# Substitutions in an antibody Fv modelled against a cupin domain protein

The target was an (S)-ureidoglycine aminohydrolase cupin domain-containing protein from Micrococcaceae.

Target sequence: MNTSTAPDPAPVRHRQRRTINTARIVLEHDPVPPGHVPGEPSSAAKRLGEIFGVEIGLWEMSQGAMSDVEAEELFVVLSGSATVQVHATNGFEAAELRLMPGTVCHLSEGMHTTWTLHEPLRKMYLVSAD

Starting Fv, with heavy (HC) and light (LC) chains each numbered sequentially: VH: EVQLVQSGAEVKKPGSSVKVSCKASGYLLNSRAISWVRQAPGQGLEWMGEIFPKFRLKYYAQKFQGRVTITADESTSTAYMELSSLRSEDTAVYYCARAAGFTGALLYWGQGTLVTVSS VL: NFMLTQPHSVSESPGKTVTISCTRSSGSIGSNSVQWYQQRPGSAPTTVIYRDSNRPSGVPDRFSGSIDSSSNSASLTISGLKTEDEADYYCQSFDDDTDVVVFGGGTKLTVL

Backbone model:
């Protein structure tokens, strides 16, 4: 039963999505900042949703390397492969993390890392909404 | 303690650009989203856009799409908002604000930067 | 995108209770969390309610937030009004279809 009438402020319907096929999402990349030179890796991200105070999104990066300071994050690798070097600094012990499809990984806020992507990699990440 | 300290007031001519800085301290810039919100004299709050620096995830209000660029530099703990093609109606106080997390409440606000656009 | 509509102004006496409404124009108010901000003249906004009904540390419990699905609105309720509560109040939510932040138009609270 639909009683929709005048086009005034009510033409917009709330969308209800229960499924998202991440394999079909194409993302527009930006160069990995700062000071980019031609041929350096690029990355992209997209927010997917929120539940229980947790934001879920996609992140991907082209083949290459980058260093970063991590936020608190849990992720699952959807495609690709990488090696993540956790550096012994800021109270963390050195570690080498190998990433492949199906890997679930937790990164702690303040970890200094170097990512080496052996091929383009896509992950689904979970971060605090709060 | 979390602080957001913004650059000083600016007077600009129509057609020019302004770039406002927001230096964050007391937390890791990569770990939280930063929004930019403006307020014209006597008017309400108007969201311009945001960045989550870790992922370079950016969103812009449709009104500002194409005129606003929001960036962040983790190495200096500073976010930036640049607004181009300025008009007199862009005269406002511009605030940066840090979200509680990836999104959510804007818990910490900068002191504001007055940008005056006059001919 | 949707709009959030607030009354332009409200007033009430010290010690009394006031409620400020925030009505969403399309889609459900319950689809995303609602935040409330207080702004005193000449100052930056501060958060008084987040995620519909939570208070940040330091916000008195006389500030409360609620959601009414039947009227598609959020409300900020301030009990035991004090003269220091005189300020502008803004609601805010998020449009997950376009990933943008939406502010209400603001409400000037006068405490007489």

All structures and binding outcomes were predictions, with no affinity measurements behind them.

1. The combination of HC Leu57Phe, LC Ser31Asp and LC Arg51Asn was predicted to be strongly deleterious. Originally, HC Leu57 lay against target Ala45, LC Ser31 hydrogen-bonded to target His14, and LC Arg51 formed a salt bridge with target Asp130. The mutant could not be placed reliably on the target, and the starting design remained the running best.

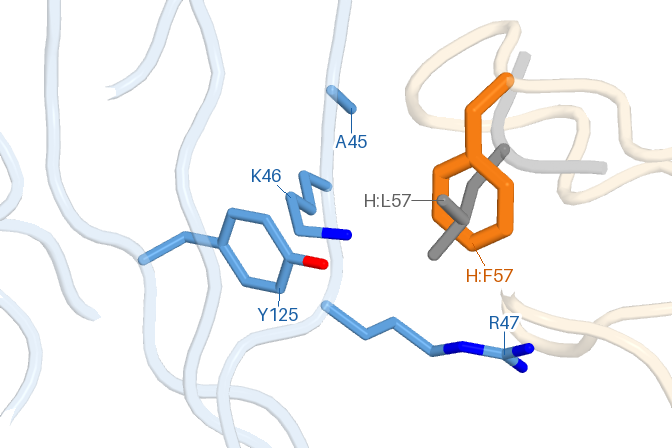
HC Leu57Phe, with the old side chain gray, the new one orange, and target Ala45, Lys46, Arg47 and Tyr125 blue. In every panel, a dashed line is a polar contact in that particular model; the discussion ignores those that don't recur across predictions.

2. LC Ser31Asp alone was predicted to be neutral and was not kept. The hydrogen bond to target His14 gave way to faint contact with target Arg13 and His14. That bond appeared dispensable, so the preceding loss probably involved the other substitutions.

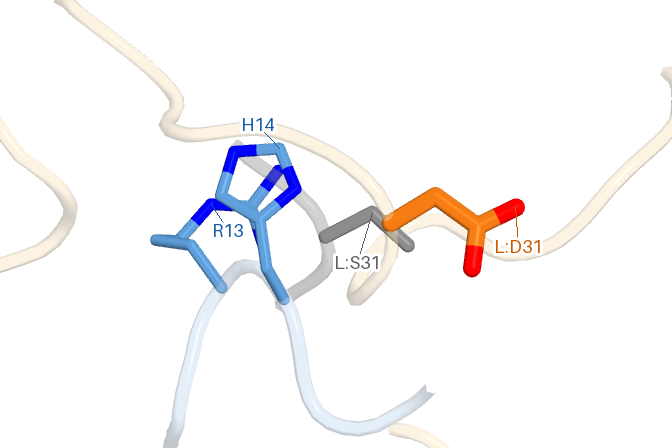
LC Ser31Asp beside target Arg13 and His14.

3. LC Asp97Tyr was computed to make little difference and was set aside. The CDR-L3 aspartate had no stable target contact, and tyrosine only grazed target His14, Arg15 and Gln16. A new backbone hydrogen bond between HC Phe102 and target Ala129 brought no evident advantage.

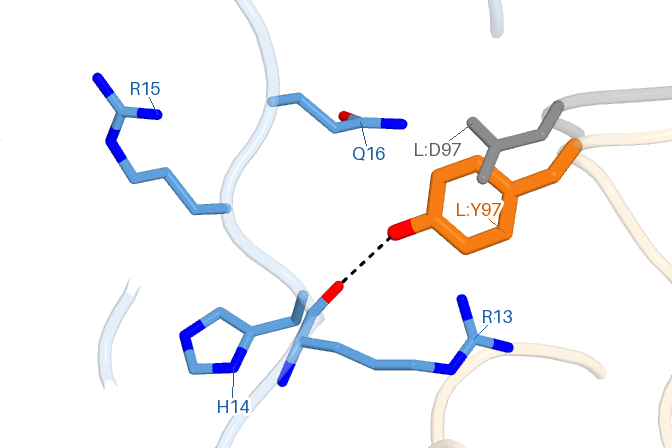
LC Asp97Tyr with target residues Arg13 through Gln16.

4. HC Asn30Tyr was computed to be unfavorable. In CDR-H1, asparagine had hydrogen-bonded to target Asp68 and the backbone of target Val69. The mutant's placement was uncertain, but a bulky ring probably could not reproduce the bonds of the compact amide.

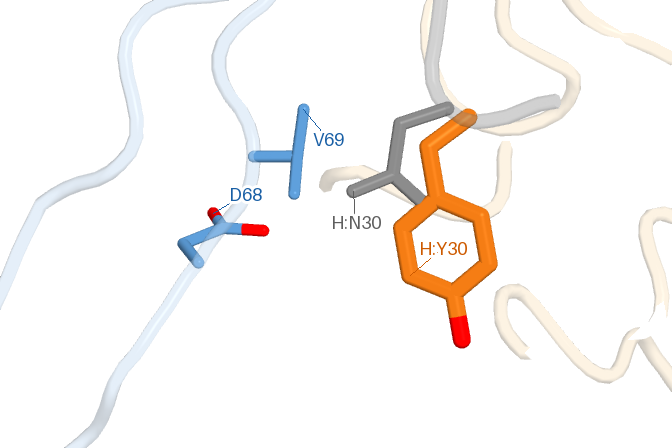
HC Asn30Tyr near target Asp68 and Val69.

5. For HC Lys54Asn, the predicted effect was strongly deleterious. The CDR-H2 lysine had formed salt bridges with target Asp68 and Glu70, and no dependable complex emerged without it. Pairing a positive charge with these acids apparently outweighed any repulsion from nearby target Lys123.

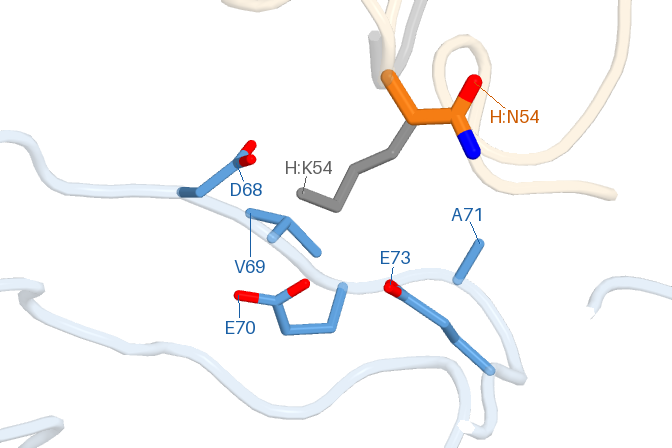
HC Lys54Asn, overlaid on the earlier pose, with target Asp68, Glu70 and Glu73.

6. Together, HC Arg32Lys and HC Phe102Val were predicted to be beneficial, and this mutant became the running best. HC Arg32 had only brushed target Glu109 and Asp130, whereas lysine rested against Asp130 and hydrogen-bonded to its backbone. In CDR-H3, the smaller valine kept contact with target Arg47 but gave up target Glu55, Tyr125, Val127 and Ser128, instead meeting target Glu50 through packing and a backbone hydrogen bond. HC Phe52 also gained contact with target Glu55, and LC Arg51 a salt bridge with target Glu50. The interface seemed to have resettled, although neither substitution could be credited alone.

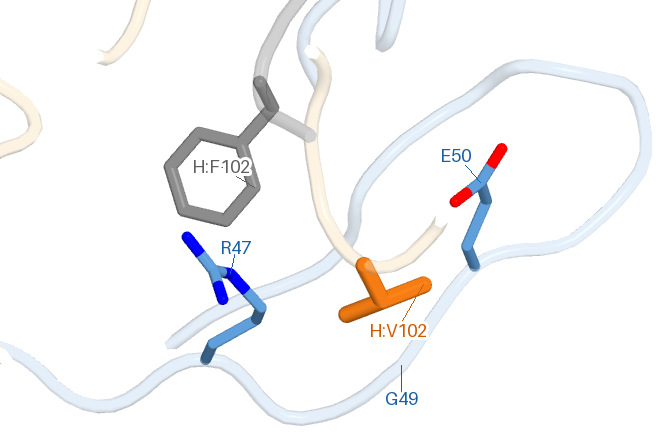
HC Phe102Val, with the old binder overlaid on the new pose, near target Arg47, Gly49 and Glu50.

7. HC Leu28Asn was computed to be highly unfavorable against the new running best. Leucine had contacted target Val69 and Glu109; asparagine hydrogen-bonded to Glu109 but left Val69. HC Asn30 also lost its hydrogen bonds, and HC Ser31 its contact with target Ala71. New polar contacts from HC Lys32 and Lys54 did not compensate, suggesting that leucine's nonpolar packing held CDR-H1 in place.

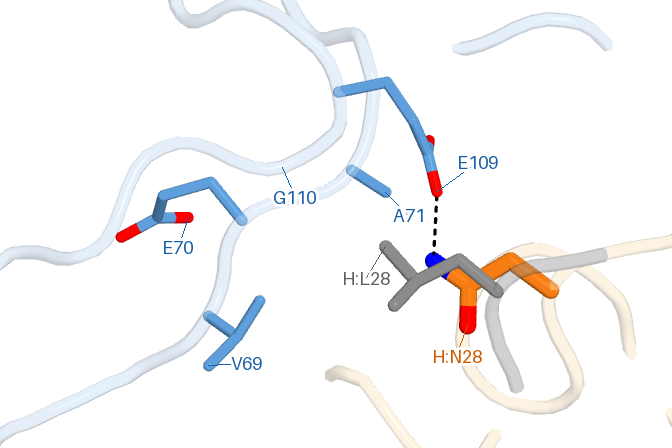
HC Leu28Asn with target Val69, Ala71 and Glu109.

8. A mutant carrying HC Leu28Arg, HC Gly101Val and LC Arg51Tyr was predicted to be strongly deleterious. It replaced the leucine on target Val69, the glycine whose backbone bonded to target Ala129, and the arginine paired with target Glu50 and Asp130. Lost packing, loop strain and lost charge were all plausible causes, but no reliable pose was available to assess them.

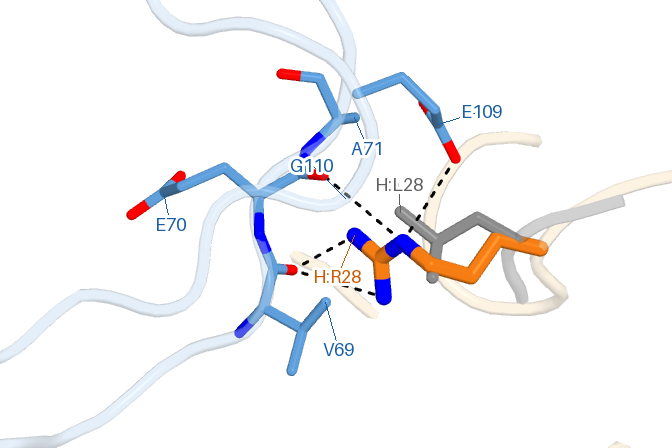
HC Leu28Arg near target Val69, Glu70 and Glu109.

9. HC Phe55Tyr, HC Arg56Leu and LC Gly30Lys were jointly computed to be highly unfavorable. HC Phe55 had nestled among target Trp59, Glu73, Tyr125 and Val127. Tyrosine added hydrogen bonds to target Glu73 and Lys123 but lost Val127, while HC Phe52 and Ser31 also lost packing. HC Leu56 settled on target Pro33, which arginine had only skimmed, and LC Lys30 found no stable partner. Despite some contacts gained elsewhere, the hydroxyl may have displaced CDR-H2 from a largely nonpolar patch, though its effect was not isolated.

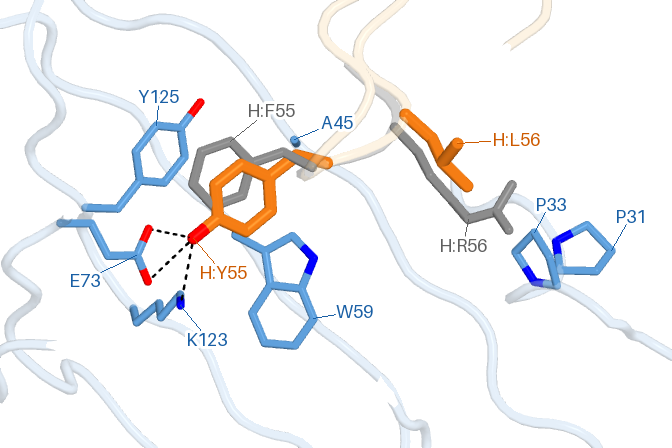
HC Phe55Tyr and HC Arg56Leu with target Pro33, Trp59, Glu73, Lys123 and Tyr125.

10. Pairing HC Phe55Asn with LC Ser31Lys was predicted to be strongly deleterious. The complex could not be modelled with confidence. Since LC Ser31 had been only marginally in contact, losing the aromatic ring seemed the likelier cause, although lysine near target Arg13 could also have been repelled.

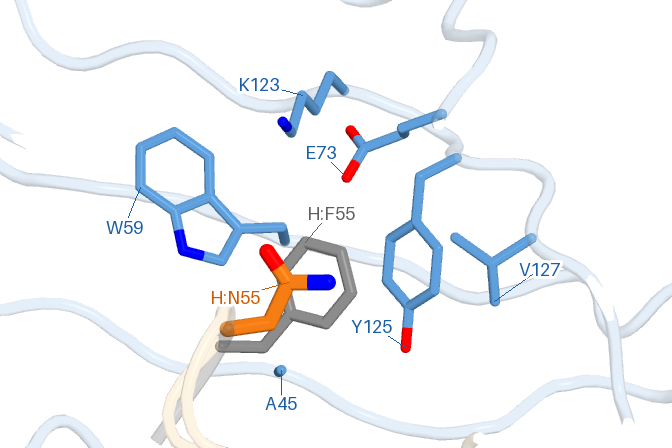
HC Phe55Asn among target Trp59, Glu73, Tyr125 and Val127.

11. LC Asp99Trp was computed to be favorable and joined the running best. Aspartate had made no lasting target contact, whereas tryptophan lay against target Arg47. The broad indole probably let CDR-L3 reach this arginine, whose long, cationic side chain suits an aromatic partner.

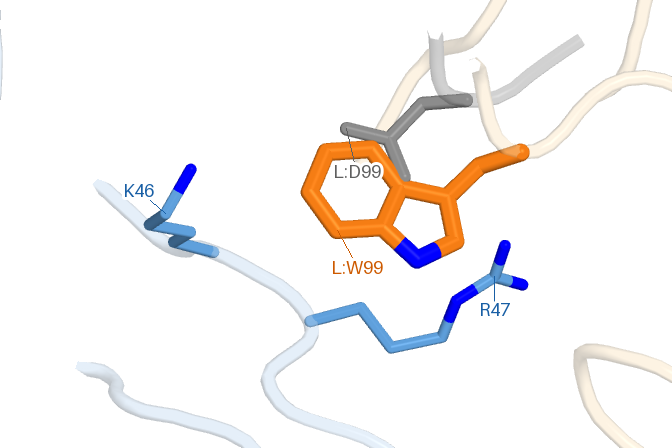
LC Asp99Trp beside target Lys46 and Arg47.

12. With HC Leu29Phe, HC Thr103Ser and LC Ser31Asp, the predicted effect was deleterious. HC position 29 had no stable target contact before or after. HC Ser103 exchanged threonine's slight contact with target Glu50 for a hydrogen bond to target Glu55, and LC Asp31 grazed target His14. LC Asp97 gained a salt bridge with target Arg17, but HC Ser31 and Phe52 lost packing, and HC Glu74 approached the like-charged target Asp68. These costs may have outweighed the added bonds.

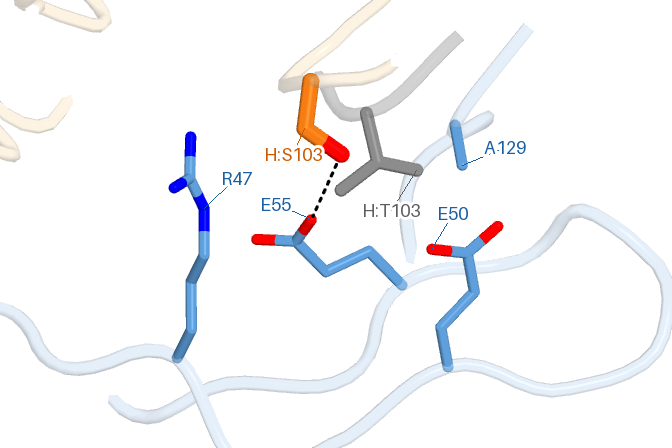
HC Thr103Ser with target Arg47, Glu50, Glu55 and Ala129.

13. HC Leu106Met, LC Ser31Asp and LC Phe94Val were together predicted to be beneficial and were carried forward. None of the old residues had consistently touched the target, and of the new ones only LC Asp31 brushed it, at His14 and Arg15. However, the HC Gly101 backbone gained a hydrogen bond to target Arg47, while LC Trp99 bonded to that arginine's backbone and reached target Gly49. Indirect adjustment of the CDR3 loops was a plausible explanation, with no single substitution identifiable as the cause.

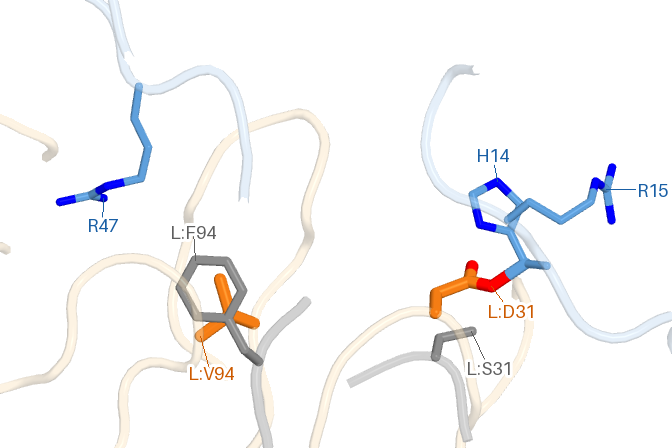
LC Ser31Asp and LC Phe94Val with target His14, Arg15 and Arg47.

14. Combining HC Phe55Glu with LC Ser28Ile was computed to be highly unfavorable, and no trustworthy pose resulted. LC Ser28 had no stable target contact, which pointed toward the glutamate. It removed the ring from target Trp59, Tyr125 and Val127 and would have brought negative charge near target Glu73.

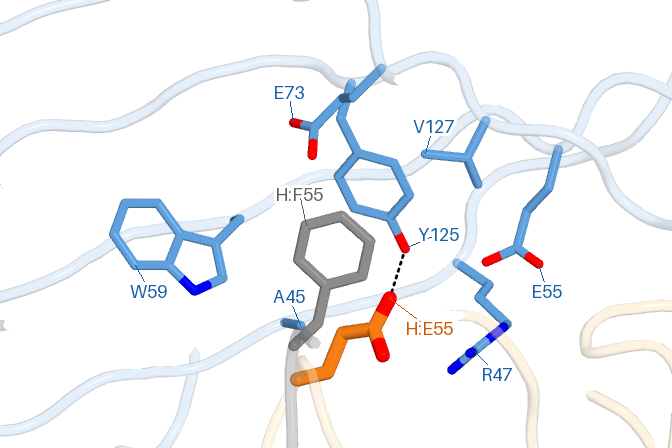
HC Phe55Glu among target Trp59, Glu73, Tyr125 and Val127.

15. LC Ser28Glu was predicted to be neutral and was not retained. Neither side chain steadily engaged the target. HC Lys32 lost packing against target Asp130, and HC Gly101 its bond to target Arg47; the contacts did not explain why this cost so little.

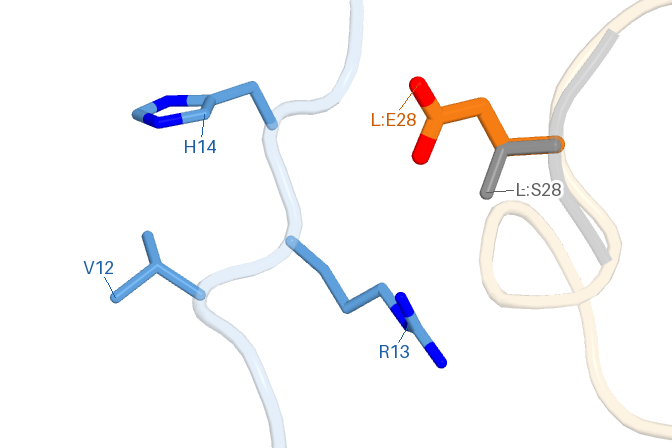
LC Ser28Glu with target Val12, Arg13 and His14.

Mutant 13 was the best design overall. It carried HC Arg32Lys, Phe102Val and Leu106Met together with LC Ser31Asp, Phe94Val and Asp99Trp. It was computed to be far more favorable than the starting design, with a confidently modelled interface.

Final sequence: VH: EVQLVQSGAEVKKPGSSVKVSCKASGYLLNSKAISWVRQAPGQGLEWMGEIFPKFRLKYYAQKFQGRVTITADESTSTAYMELSSLRSEDTAVYYCARAAGVTGAMLYWGQGTLVTVSS VL: NFMLTQPHSVSESPGKTVTISCTRSSGSIGDNSVQWYQQRPGSAPTTVIYRDSNRPSGVPDRFSGSIDSSSNSASLTISGLKTEDEADYYCQSVDDDTWVVVFGGGTKLTVL

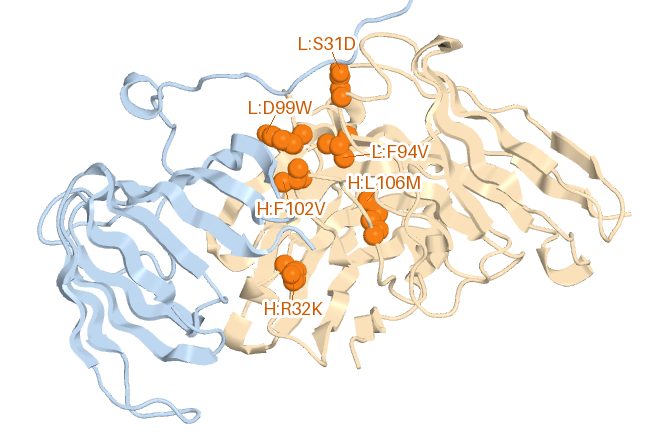
The final complex, with the target pale blue, the binder pale orange and the substituted side chains as orange spheres.

Against this target, the predictions favored phenylalanine at HC 55 for the patch around target Trp59, Tyr125 and Val127, and positively charged lysine at HC 54 for target Asp68 and Glu70. In CDR-H1, they favored nonpolar leucine at HC 28 and compact, hydrogen-bonding asparagine at HC 30, both against target Val69. They also favored surrounding target Arg47 with a large aromatic residue at LC 99, alongside the existing HC Glu50 salt bridge and HC Tyr59 contacts. Valine at HC 102 and lysine at HC 32 were supported only as a pair, and HC Met106, LC Asp31 and LC Val94 only as a group.

The predictions disfavored neutralizing HC 54, placing a bulky ring at HC 30 and making HC 28 polar. Every mutant with a more polar residue at HC 55 also fared much worse, although each carried other substitutions. Added hydrogen bonds did not offset lost packing, and single substitutions near target Arg13 through Gln16 left predicted binding essentially unchanged.